User: The target is a bacterial DUF1810 domain-containing protein: MNDFDDFQRFLDAQNPVYAQVCDELKHGRKQSHWMWFVFPQIQGLGASAMAQRFALSSLAEAQAYLRHPILGPRLRETTQLVNLVGDRSIEEIFGYPDYLKFRSSVTLFARATNDNDVFVEALRKYFGGEADPRTLDLL
The starting antibody Fv, numbered sequentially along each chain, is: VH: EVQLVQSGAEVKKPGESLKISCKGSGYNFKLHYLGWVRQMPGKGLEWMGIINPYDGETRYSPSFQGQVTISADKSITTAYLQWSSLKASDTAMYYCARQVNGGLGGYWGQGTLVTVSS VL: DIVMTQTPLSSPVTLGQPASISCRSSQSLEELPGLNFLSWLQQRPGQPPRLLIYDASTRASGVPDRFSGSGAGTDFTLKISRVEAEDVGVYYCMQYAEQPLTFGGGTKVEIK

Predicted starting complex, target first:
Amino acid sequence: MNDFDDFQRFLDAQNPVYAQVCDELKHGRKQSHWMWFVFPQIQGLGASAMAQRFALSSLAEAQAYLRHPILGPRLRETTQLVNLVGDRSIEEIFGYPDYLKFRSSVTLFARATNDNDVFVEALRKYFGGEADPRTLDLL
Amino acid sequence: EVQLVQSGAEVKKPGESLKISCKGSGYNFKLHYLGWVRQMPGKGLEWMGIINPYDGETRYSPSFQGQVTISADKSITTAYLQWSSLKASDTAMYYCARQVNGGLGGYWGQGTLVTVSS
Amino acid sequence: DIVMTQTPLSSPVTLGQPASISCRSSQSLEELPGLNFLSWLQQRPGQPPRLLIYDASTRASGVPDRFSGSGAGTDFTLKISRVEAEDVGVYYCMQYAEQPLTFGGGTKVEIK
């Protein structure tokens, strides 16, 4: 499968671990390996097979992802959980390099919808309001 | 249609420099890592490394680190493989290939034969 | 580096008969349940490699259904159900679970 329109890959990866993802984020620290498929990035940012498999190919695909009846609400919920973490830096929540993947992901989705408060708040709270310029250049 | 077109065959002497090219067309060049593969005469395939054409980030197989330079110019949708001083053991066919899902995908260049002899 | 061991080295096959090629990796290529980062490539004489199978079992676009891939973890198989004259060439497995990408040594398929 060479097509990034198959959102089933995200459901297959997320469904077994989604409750654990939310639990880790509620406790303010990512502790297991799920970054690539919970906070997707635009294609072109990562060299690994996992990064490339779960990349989104375009802004249009990110818009479709947000409209997905399961994946859209999950992305908003997990982003909100990150925004609610108190007294921790994003580096303490995600570690290197995952906090950079988070910045890239919220940059992408802030551009994918007018209803973007949750993503803009993440950029504001954790990144000084600065979007990821690599993501913007790849759109 | 996606195409990768490589520069023509080269005949060189040991110690000479060389830069061969791989021009991509039919896709957004900066969105896909591009890899180089060596095939010595009568031998198998060896991954040399990859480049992100967007920012020039490269990763090399340990066997090729320091032996070659991979680069790209996204303004002309072209990647390069370069030697500062060729050795006879560099005689091989060199392929470029576009990455898909972290692997080498369905789009390969036609190959560039490099012959290094005194 | 992940070592890829491919057998047999040569597979002479009667036209129309099946061929089977084995690939074994030194560590698991299964990154998520059911997701194995293993490709099969075909190289016909005088041509660049051609992608046949990716993710262990998914046929690439335009690849005939007589080619099938199977296996998981460390053991993988490419099968050709009925070898045709155009299938002559060298077949390679390649892992892309981690860098450097590494290949099996190749299996020469030829008609006898």
């Amino acid at each position: 499968m060479n097509d990034f329109d198959d959102f089933q890959r995200f459901l297959d990866a997320q469904n077994p671990v989604y409750a654990q993802v939310c639990d880790e984020l509620k406790h303010g620290r990512k502790q297991s390996h799920w970054m690539w498929f919970v906070f997707p990035q635009i294609q072109g940012l990562g060299a690994s097979a996992m990064a490339q498999r779960f990349a989104l190919s375009s802004l249009a695909e990110a818009q479709a992802y947000l409209r997905h009846p399961i994946l859209g609400p999950r992305l908003r919920e997990t982003t909100q959980l990150v925004n609610l973490v108190g007294d921790r830096s994003i580096e303490e929540i995600f570690g290197y390099p995952d906090y950079l993947k988070f910045r890239s992901s919220v940059t992408l989705f802030a551009r994918a919808t007018n209803d973007n408060d949750v993503f803009v708040e993440a950029l504001r709270k954790y990144f000084g309001g600065e979007a990821d310029p690599r993501t913007l250049d790849l759109l | 249609e996606v195409q990768l077109v490589q520069s023509g065959a080269e005949v060189k002497k040991p110690g000479e420099s060389l830069k061969i090219s791989c021009k991509g067309s039919g896709y957004n060049f900066k969105l896909h890592y591009l890899g180089w593969v060596r095939q010595m005469p009568g031998k198998g395939l060896e991954w040399m490394g990859i480049i992100n054409p967007y920012d020039g980030e490269t990763r090399y197989s340990p066997s090729f680190q320091g032996q070659v330079t991979i680069s790209a110019d996204k303004s002309i949708t072209t990647a390069y493989l370069q030697w500062s001083s060729l050795k006879a053991s560099d005689t091989a066919m060199y392929y470029c290939a576009r990455q898909v899902n972290g692997g080498l995908g369905g789009y390969w260049g036609q190959g560039t034969l490099v012959t290094v002899s005194s | 580096d992940i070592v890829m061991t491919q057998t047999p080295l040569s597979s002479p096959v009667t036209l129309g008969q099946p061929a089977s090629i084995s690939c074994r990796s030194s560590q698991s290529l299964e990154e998520l349940p059911g997701l194995n980062f293993l490709s099969w490539l075909q190289q016909r004489p005088g041509q660049p490699p051609r992608l046949l199978i990716y993710d262990a079992s998914t046929r690439a676009s335009g690849v005939p259904d007589r080619f099938s891939g199977s296996g998981a973890g460390t053991d993988f198989t490419l099968k050709i159900s009925r070898v045709e004259a155009e299938d002559v060439g060298v077949y390679y497995c390649m892992q892309y679970a981690e860098q450097p990408l590494t290949f099996g040594g190749g299996t020469k398929v030829e008609i006898k």
Where do they meet?

Model: VH faces the target loop from Q43 to A47, along with the helical residues Q52, R134, D137 and L138. VL covers a helical patch made of target F37, A49, M50, R53 and F54. All structures and binding changes here are computed predictions, not measurements. Each candidate is compared with the parent sequence, meaning the best design so far.

User: VL L35, in CDR-L1, rests against target R53. Is binding preserved in the L35D candidate?

Model: No, predicted binding is greatly reduced, and no reliable pose emerges. Aspartate might seem a natural partner for arginine, but leucine probably supplies nonpolar contact along the R53 side chain that a short, charged group cannot replace.

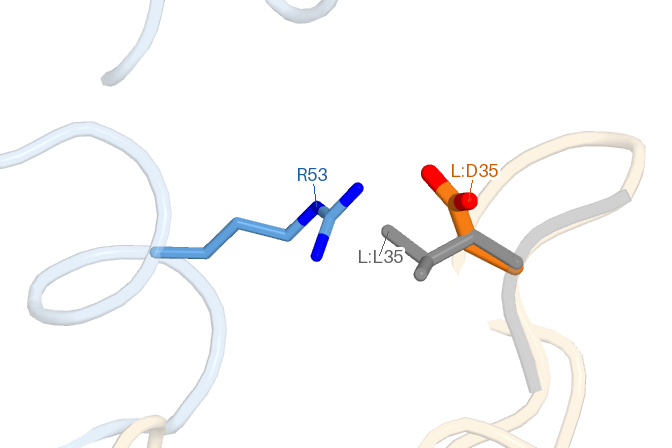
VL L35D is overlaid on the parent pose beside target R53, with the old side chain gray, the new one orange and the target blue. Here and below, any dashes link polar atoms that lie close in one sampled model; the discussion ignores those that don't recur across predictions.

User: VL Y54 is a framework residue with no consistent target contact. Gain, loss or no change from Y54S?

Model: A predicted loss, with the antibody's placement uncertain. Direct contacts don't explain it, though the ring may support the neighboring binding loops.

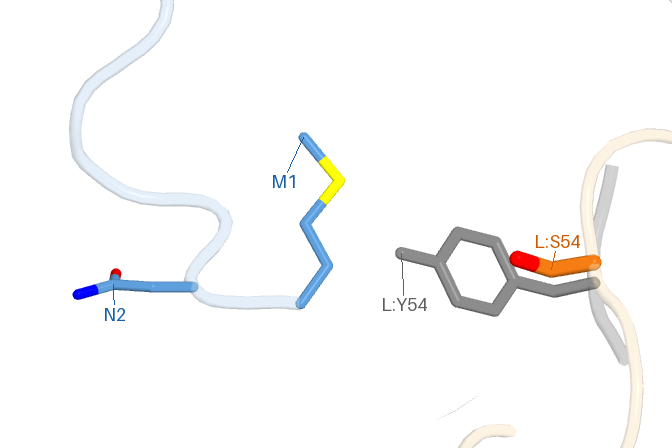
VL Y54S is shown with target M1 and N2.

User: VH N52, in CDR-H2, hydrogen-bonds to the backbone of target G44. Does the N52Y candidate bind more tightly than the parent sequence?

Model: No; binding is predicted to be far weaker, and the complex has no dependable arrangement. A bulky ring probably cannot fit where asparagine approaches the target backbone so closely.

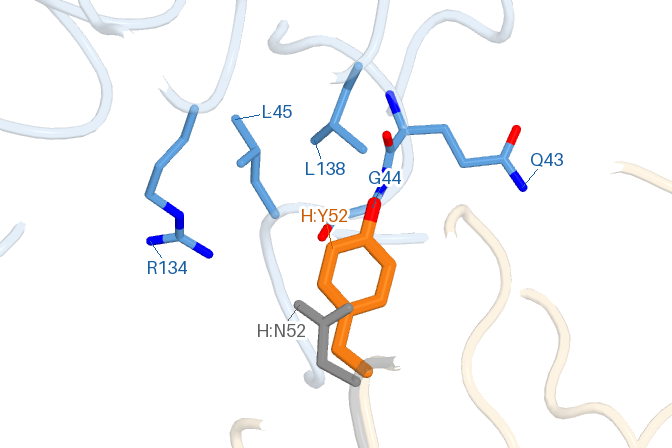
VH N52Y is overlaid on the parent pose near target Q43, G44, L45, R134 and L138.

User: VH L31, in CDR-H1, lies against target L138. Does binding hold up with L31Y?

Model: No, it's predicted to drop. There is no trustworthy pose to inspect, but the broad, rigid ring may fit poorly beside L138.

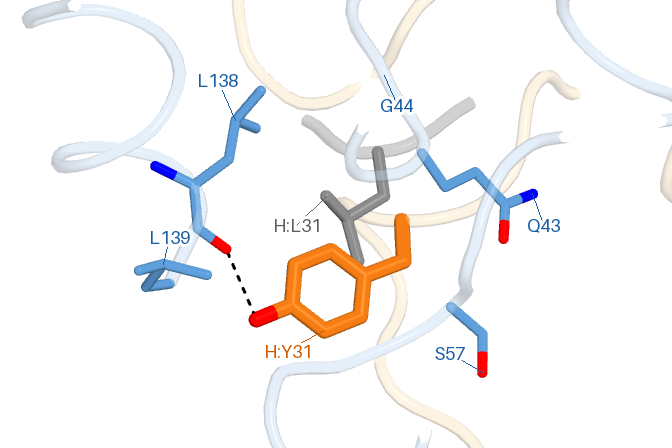
VH L31Y appears among target Q43, G44, S57, L138 and L139.

User: VH Y33, in CDR-H1, covers target G46 and A47 and hydrogen-bonds to the A47 backbone. Is Y33W a gain, a loss or neither?

Model: A predicted gain, so Y33W enters the parent sequence. Tryptophan still covers both residues but bonds to the G46 backbone, while VL Q99 picks up a bond to the A47 backbone. These small target residues leave their main chain accessible, which likely suits a wide, flat ring carrying its own hydrogen-bond donor.

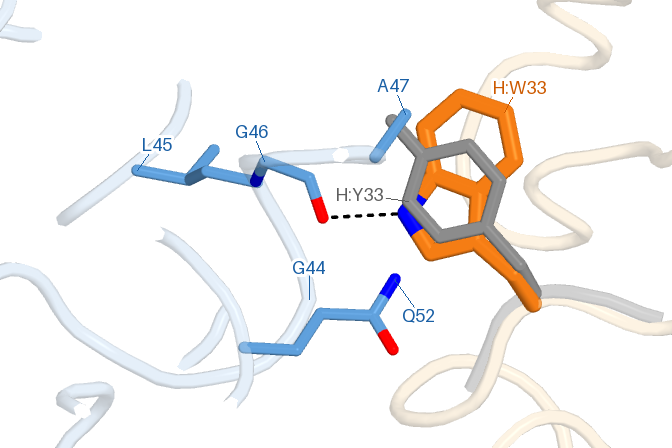
VH Y33W is shown with target G44, L45, G46, A47 and Q52.

User: VH G102, in CDR-H3, hydrogen-bonds through its backbone to target Q52. Does G102H tighten binding?

Model: No; modelled binding is weaker. The position loses its bond to Q52, and histidine finds no lasting contact in return. Glycine may permit a loop shape that residues with side chains adopt less easily.

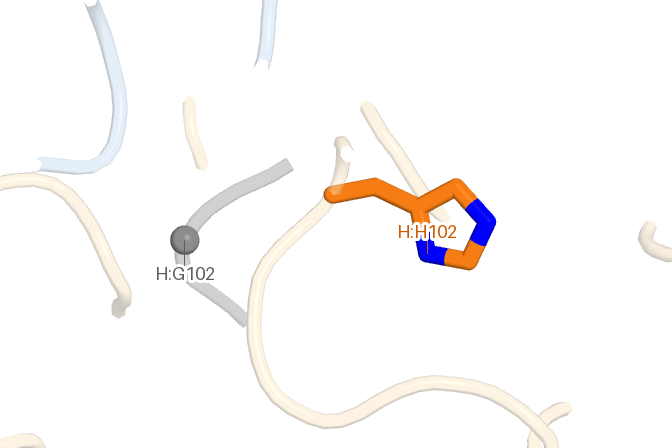
VH G102H is shown with the parent overlaid on the new pose and no target residue near enough to draw.

User: Is binding preserved if that same Q52-bonding glycine becomes glutamine, in VH G102Q?

Model: No, it's again predicted to be reduced. Glutamine only grazes target R53, and the backbone bond is gone. Added packing elsewhere, VH K30 against target L138 and VL F37 against target R53, doesn't compensate. Both substitutions suggest that this loop relies on glycine's small size or flexibility.

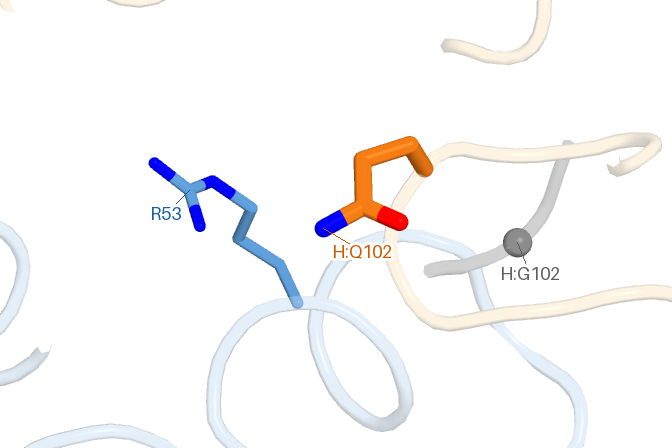
VH G102Q appears beside target R53, with the parent overlaid on the new pose.

User: In the current parent sequence, VH K30 of CDR-H1 just brushes target D137 and L138. Gain, loss or no change from K30I?

Model: No real change is predicted, so lysine stays. Isoleucine makes only light contact with L138, and neither side chain seems to contribute much.

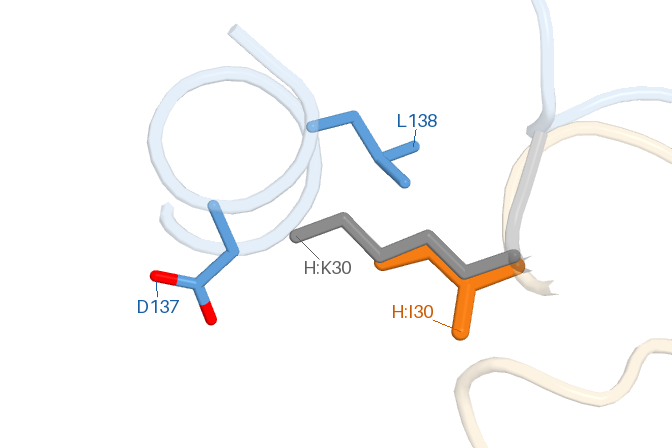
VH K30I is shown with target D137 and L138.

User: Returning to VH N52 and its bond to the target G44 backbone, does N52S bind more tightly than the parent sequence?

Model: No, predicted binding is essentially unchanged, and asparagine is kept. Serine loses the bond and only skims G44. Set beside N52Y, this suggests that staying compact matters more here than the hydrogen bond does.

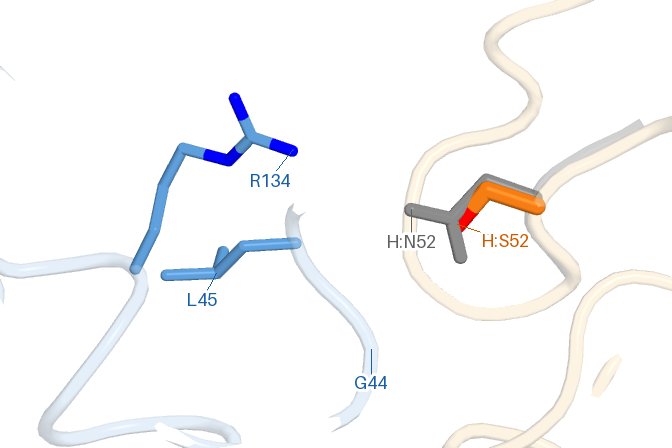
VH N52S appears near target G44, L45 and R134.

User: VH Y54, in CDR-H2, hydrogen-bonds to target D137 and leans on D137 and L138. Is binding preserved with Y54N?

Model: Preserved and improved in the prediction, so Y54N joins Y33W in the parent sequence. Asparagine keeps contact with L138 but gives up those with D137. The contacts alone don't explain the improvement; perhaps a smaller residue lets the loop settle more comfortably against this helix.

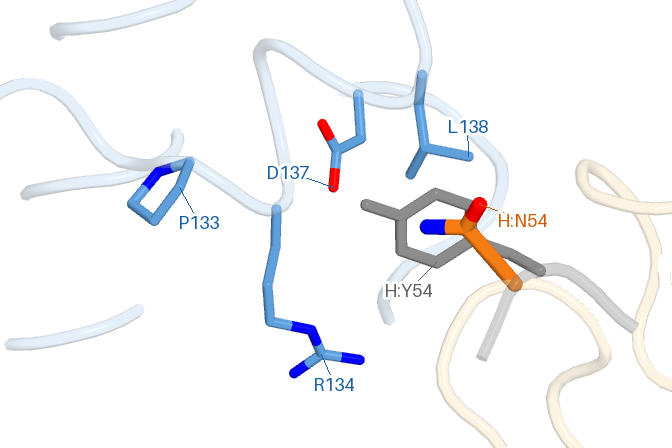
VH Y54N is shown with target P133, R134, D137 and L138.

User: VH L31 still sits against target L138. Does L31K bring a gain, a loss or no change?

Model: A computed gain, and L31K is carried forward too. Lysine retains the packing and adds hydrogen bonds to the backbones of target S57 and L138. Its flexible hydrocarbon stem probably stands in for leucine while its amino tip reaches carbonyl oxygens, a combination that tyrosine's rigid ring would struggle to match.

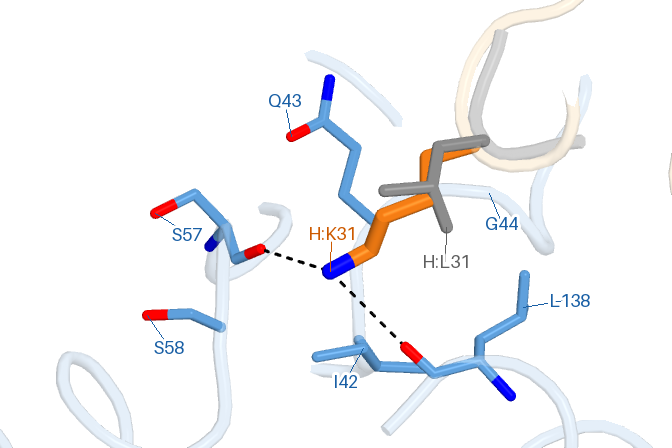
VH L31K appears among target I42, Q43, G44, S57, S58 and L138.

User: VH K30 now hydrogen-bonds to the backbone of target D137. Is binding tighter with K30R?

Model: No, it's expected to stay about the same, and K30 remains. Arginine keeps that bond and adds a salt bridge to D137, while VH N54 also gains a hydrogen bond to D137. The extra polar contacts may only repay the cost of displacing water. As with K30I, the side chain here seems to matter little.

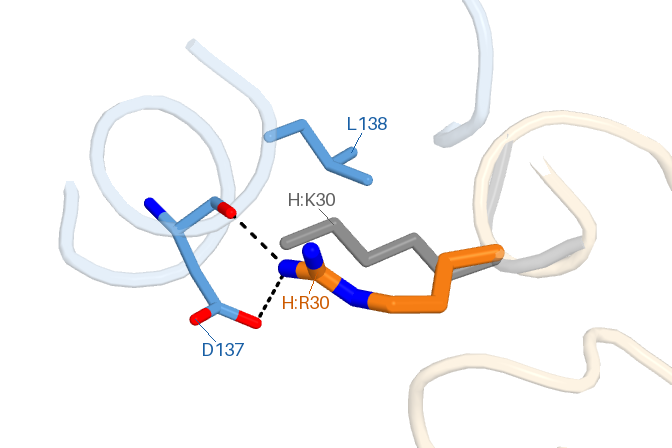
VH K30R is shown beside target D137 and L138.

User: VL Y96, in CDR-L3, makes glancing contact with target A49. Is binding preserved in the Y96N candidate?

Model: Yes, essentially preserved in the model, though the substitution isn't adopted. Asparagine touches A49 just as lightly. Elsewhere, VH K31 gains a backbone-to-backbone bond with target G44, and VH H32 packs against target Q43. Target Q52 gains a bond to VH Q99 but loses those to the VH N101 and G102 backbones. These shifts may roughly cancel.

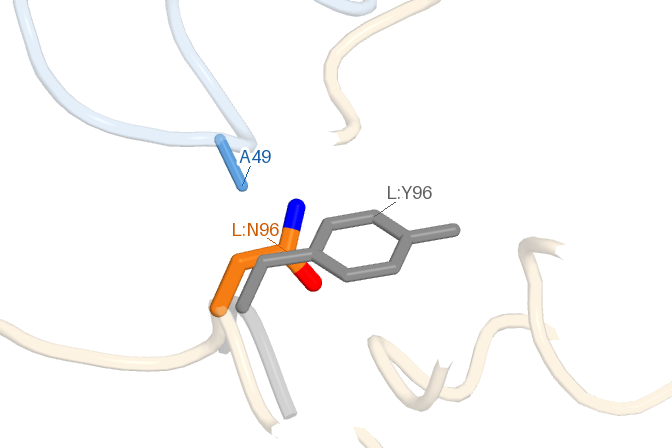
VL Y96N appears next to target A49.

User: VH K31 bonds to the backbones of target S57 and L138 and lies along L138. Gain, loss or no change from K31D?

Model: A predicted loss. Aspartate makes only marginal contact with target Q43, G44 and L138, and both hydrogen bonds disappear. Its short, negatively charged side chain cannot donate to backbone carbonyls, which supports the idea that this position benefits from reach and a donor tip.

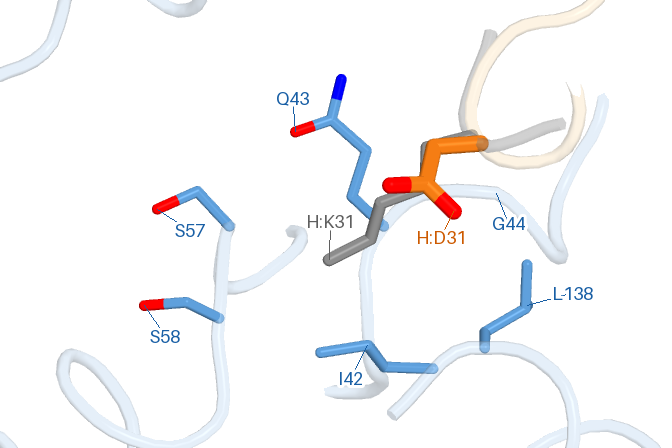
VH K31D is shown among target I42, Q43, G44, S57, S58 and L138.

User: VL L32, in CDR-L1, nestles against target F37, M50 and F54. Does the L32D candidate bind more tightly than the parent sequence?

Model: No; predicted binding is weaker. Aspartate keeps just a faint contact with M50, and a new bond between VH Q99 and target Q52 doesn't make up the difference. Two phenylalanines and a methionine form a hydrophobic patch, likely a poor setting for a carboxylate that prefers water.

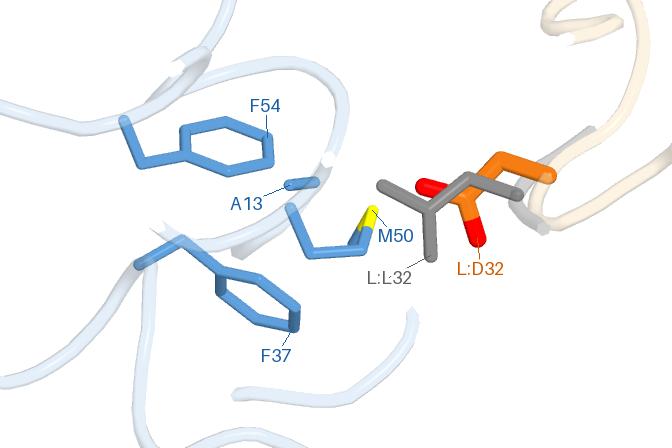
VL L32D appears with target A13, F37, M50 and F54.

User: VL L35 still rests on target R53. Is binding preserved when L35G removes the side chain?

Model: No, the prediction has it reduced. Glycine makes no stable target contact, and VL L32 loses its packing against target F37, although VH Q99 gains a bond to target Q52. Together with L35D, this suggests that leucine's nonpolar bulk both covers R53 and helps position CDR-L1.

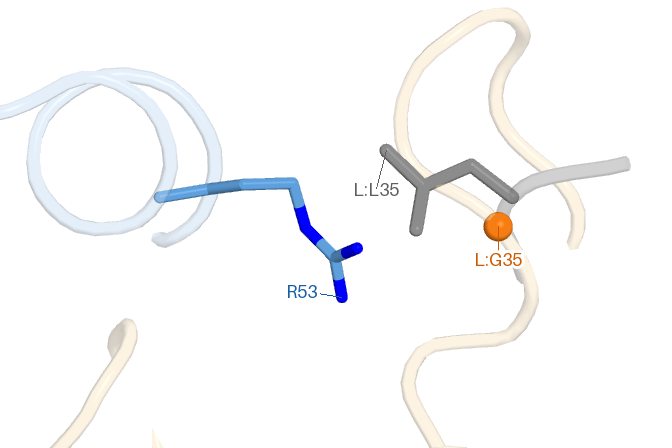
VL L35G is shown beside target R53.

User: Which candidate ranks best overall?

Model: VH Y33W+Y54N+L31K, with VL unchanged. It is predicted to bind far better than the starting design, and its interface is modelled with confidence.

Its sequence is: VH: EVQLVQSGAEVKKPGESLKISCKGSGYNFKKHWLGWVRQMPGKGLEWMGIINPNDGETRYSPSFQGQVTISADKSITTAYLQWSSLKASDTAMYYCARQVNGGLGGYWGQGTLVTVSS VL: DIVMTQTPLSSPVTLGQPASISCRSSQSLEELPGLNFLSWLQQRPGQPPRLLIYDASTRASGVPDRFSGSGAGTDFTLKISRVEAEDVGVYYCMQYAEQPLTFGGGTKVEIK

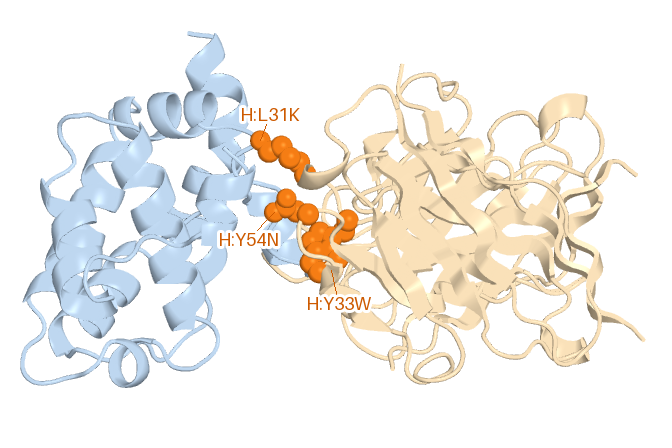
The whole final complex shows the target in pale blue and the antibody in pale orange, with the VH Y33W+Y54N+L31K side chains as orange spheres.

User: What does this target want from a binder?

Model: The predictions favor hydrogen bonds to the target's exposed backbone from VH and nonpolar packing from VL. In VH, that means a broad aromatic donor, W33, over target G46 and A47, and a long, flexible donor, K31, reaching target S57 and L138. Compact residues suit CDR-H2, with asparagine or serine at 52 and asparagine over tyrosine at 54, while glycine is favored at VH 102 beside target Q52. In VL, leucine suits position 32, against target F37, M50 and F54, and position 35, against target R53.

Other modelled contacts are untested by substitution: VH H32 with target Q43, VH D55 and E57 in salt bridges with target R134, VH N101 with target Q52 and R53, VL F37 with target A49 and M50, and VL Q99 with target A47. VH 30 and VL 96 tolerate the substitutions tried, without benefit.

The predictions disfavor aspartate at VH 31, VL 32 or VL 35, tyrosine at VH 31 or 52, and histidine or glutamine at VH 102. They also argue against trimming VL L35 to glycine or the framework VL Y54 to serine.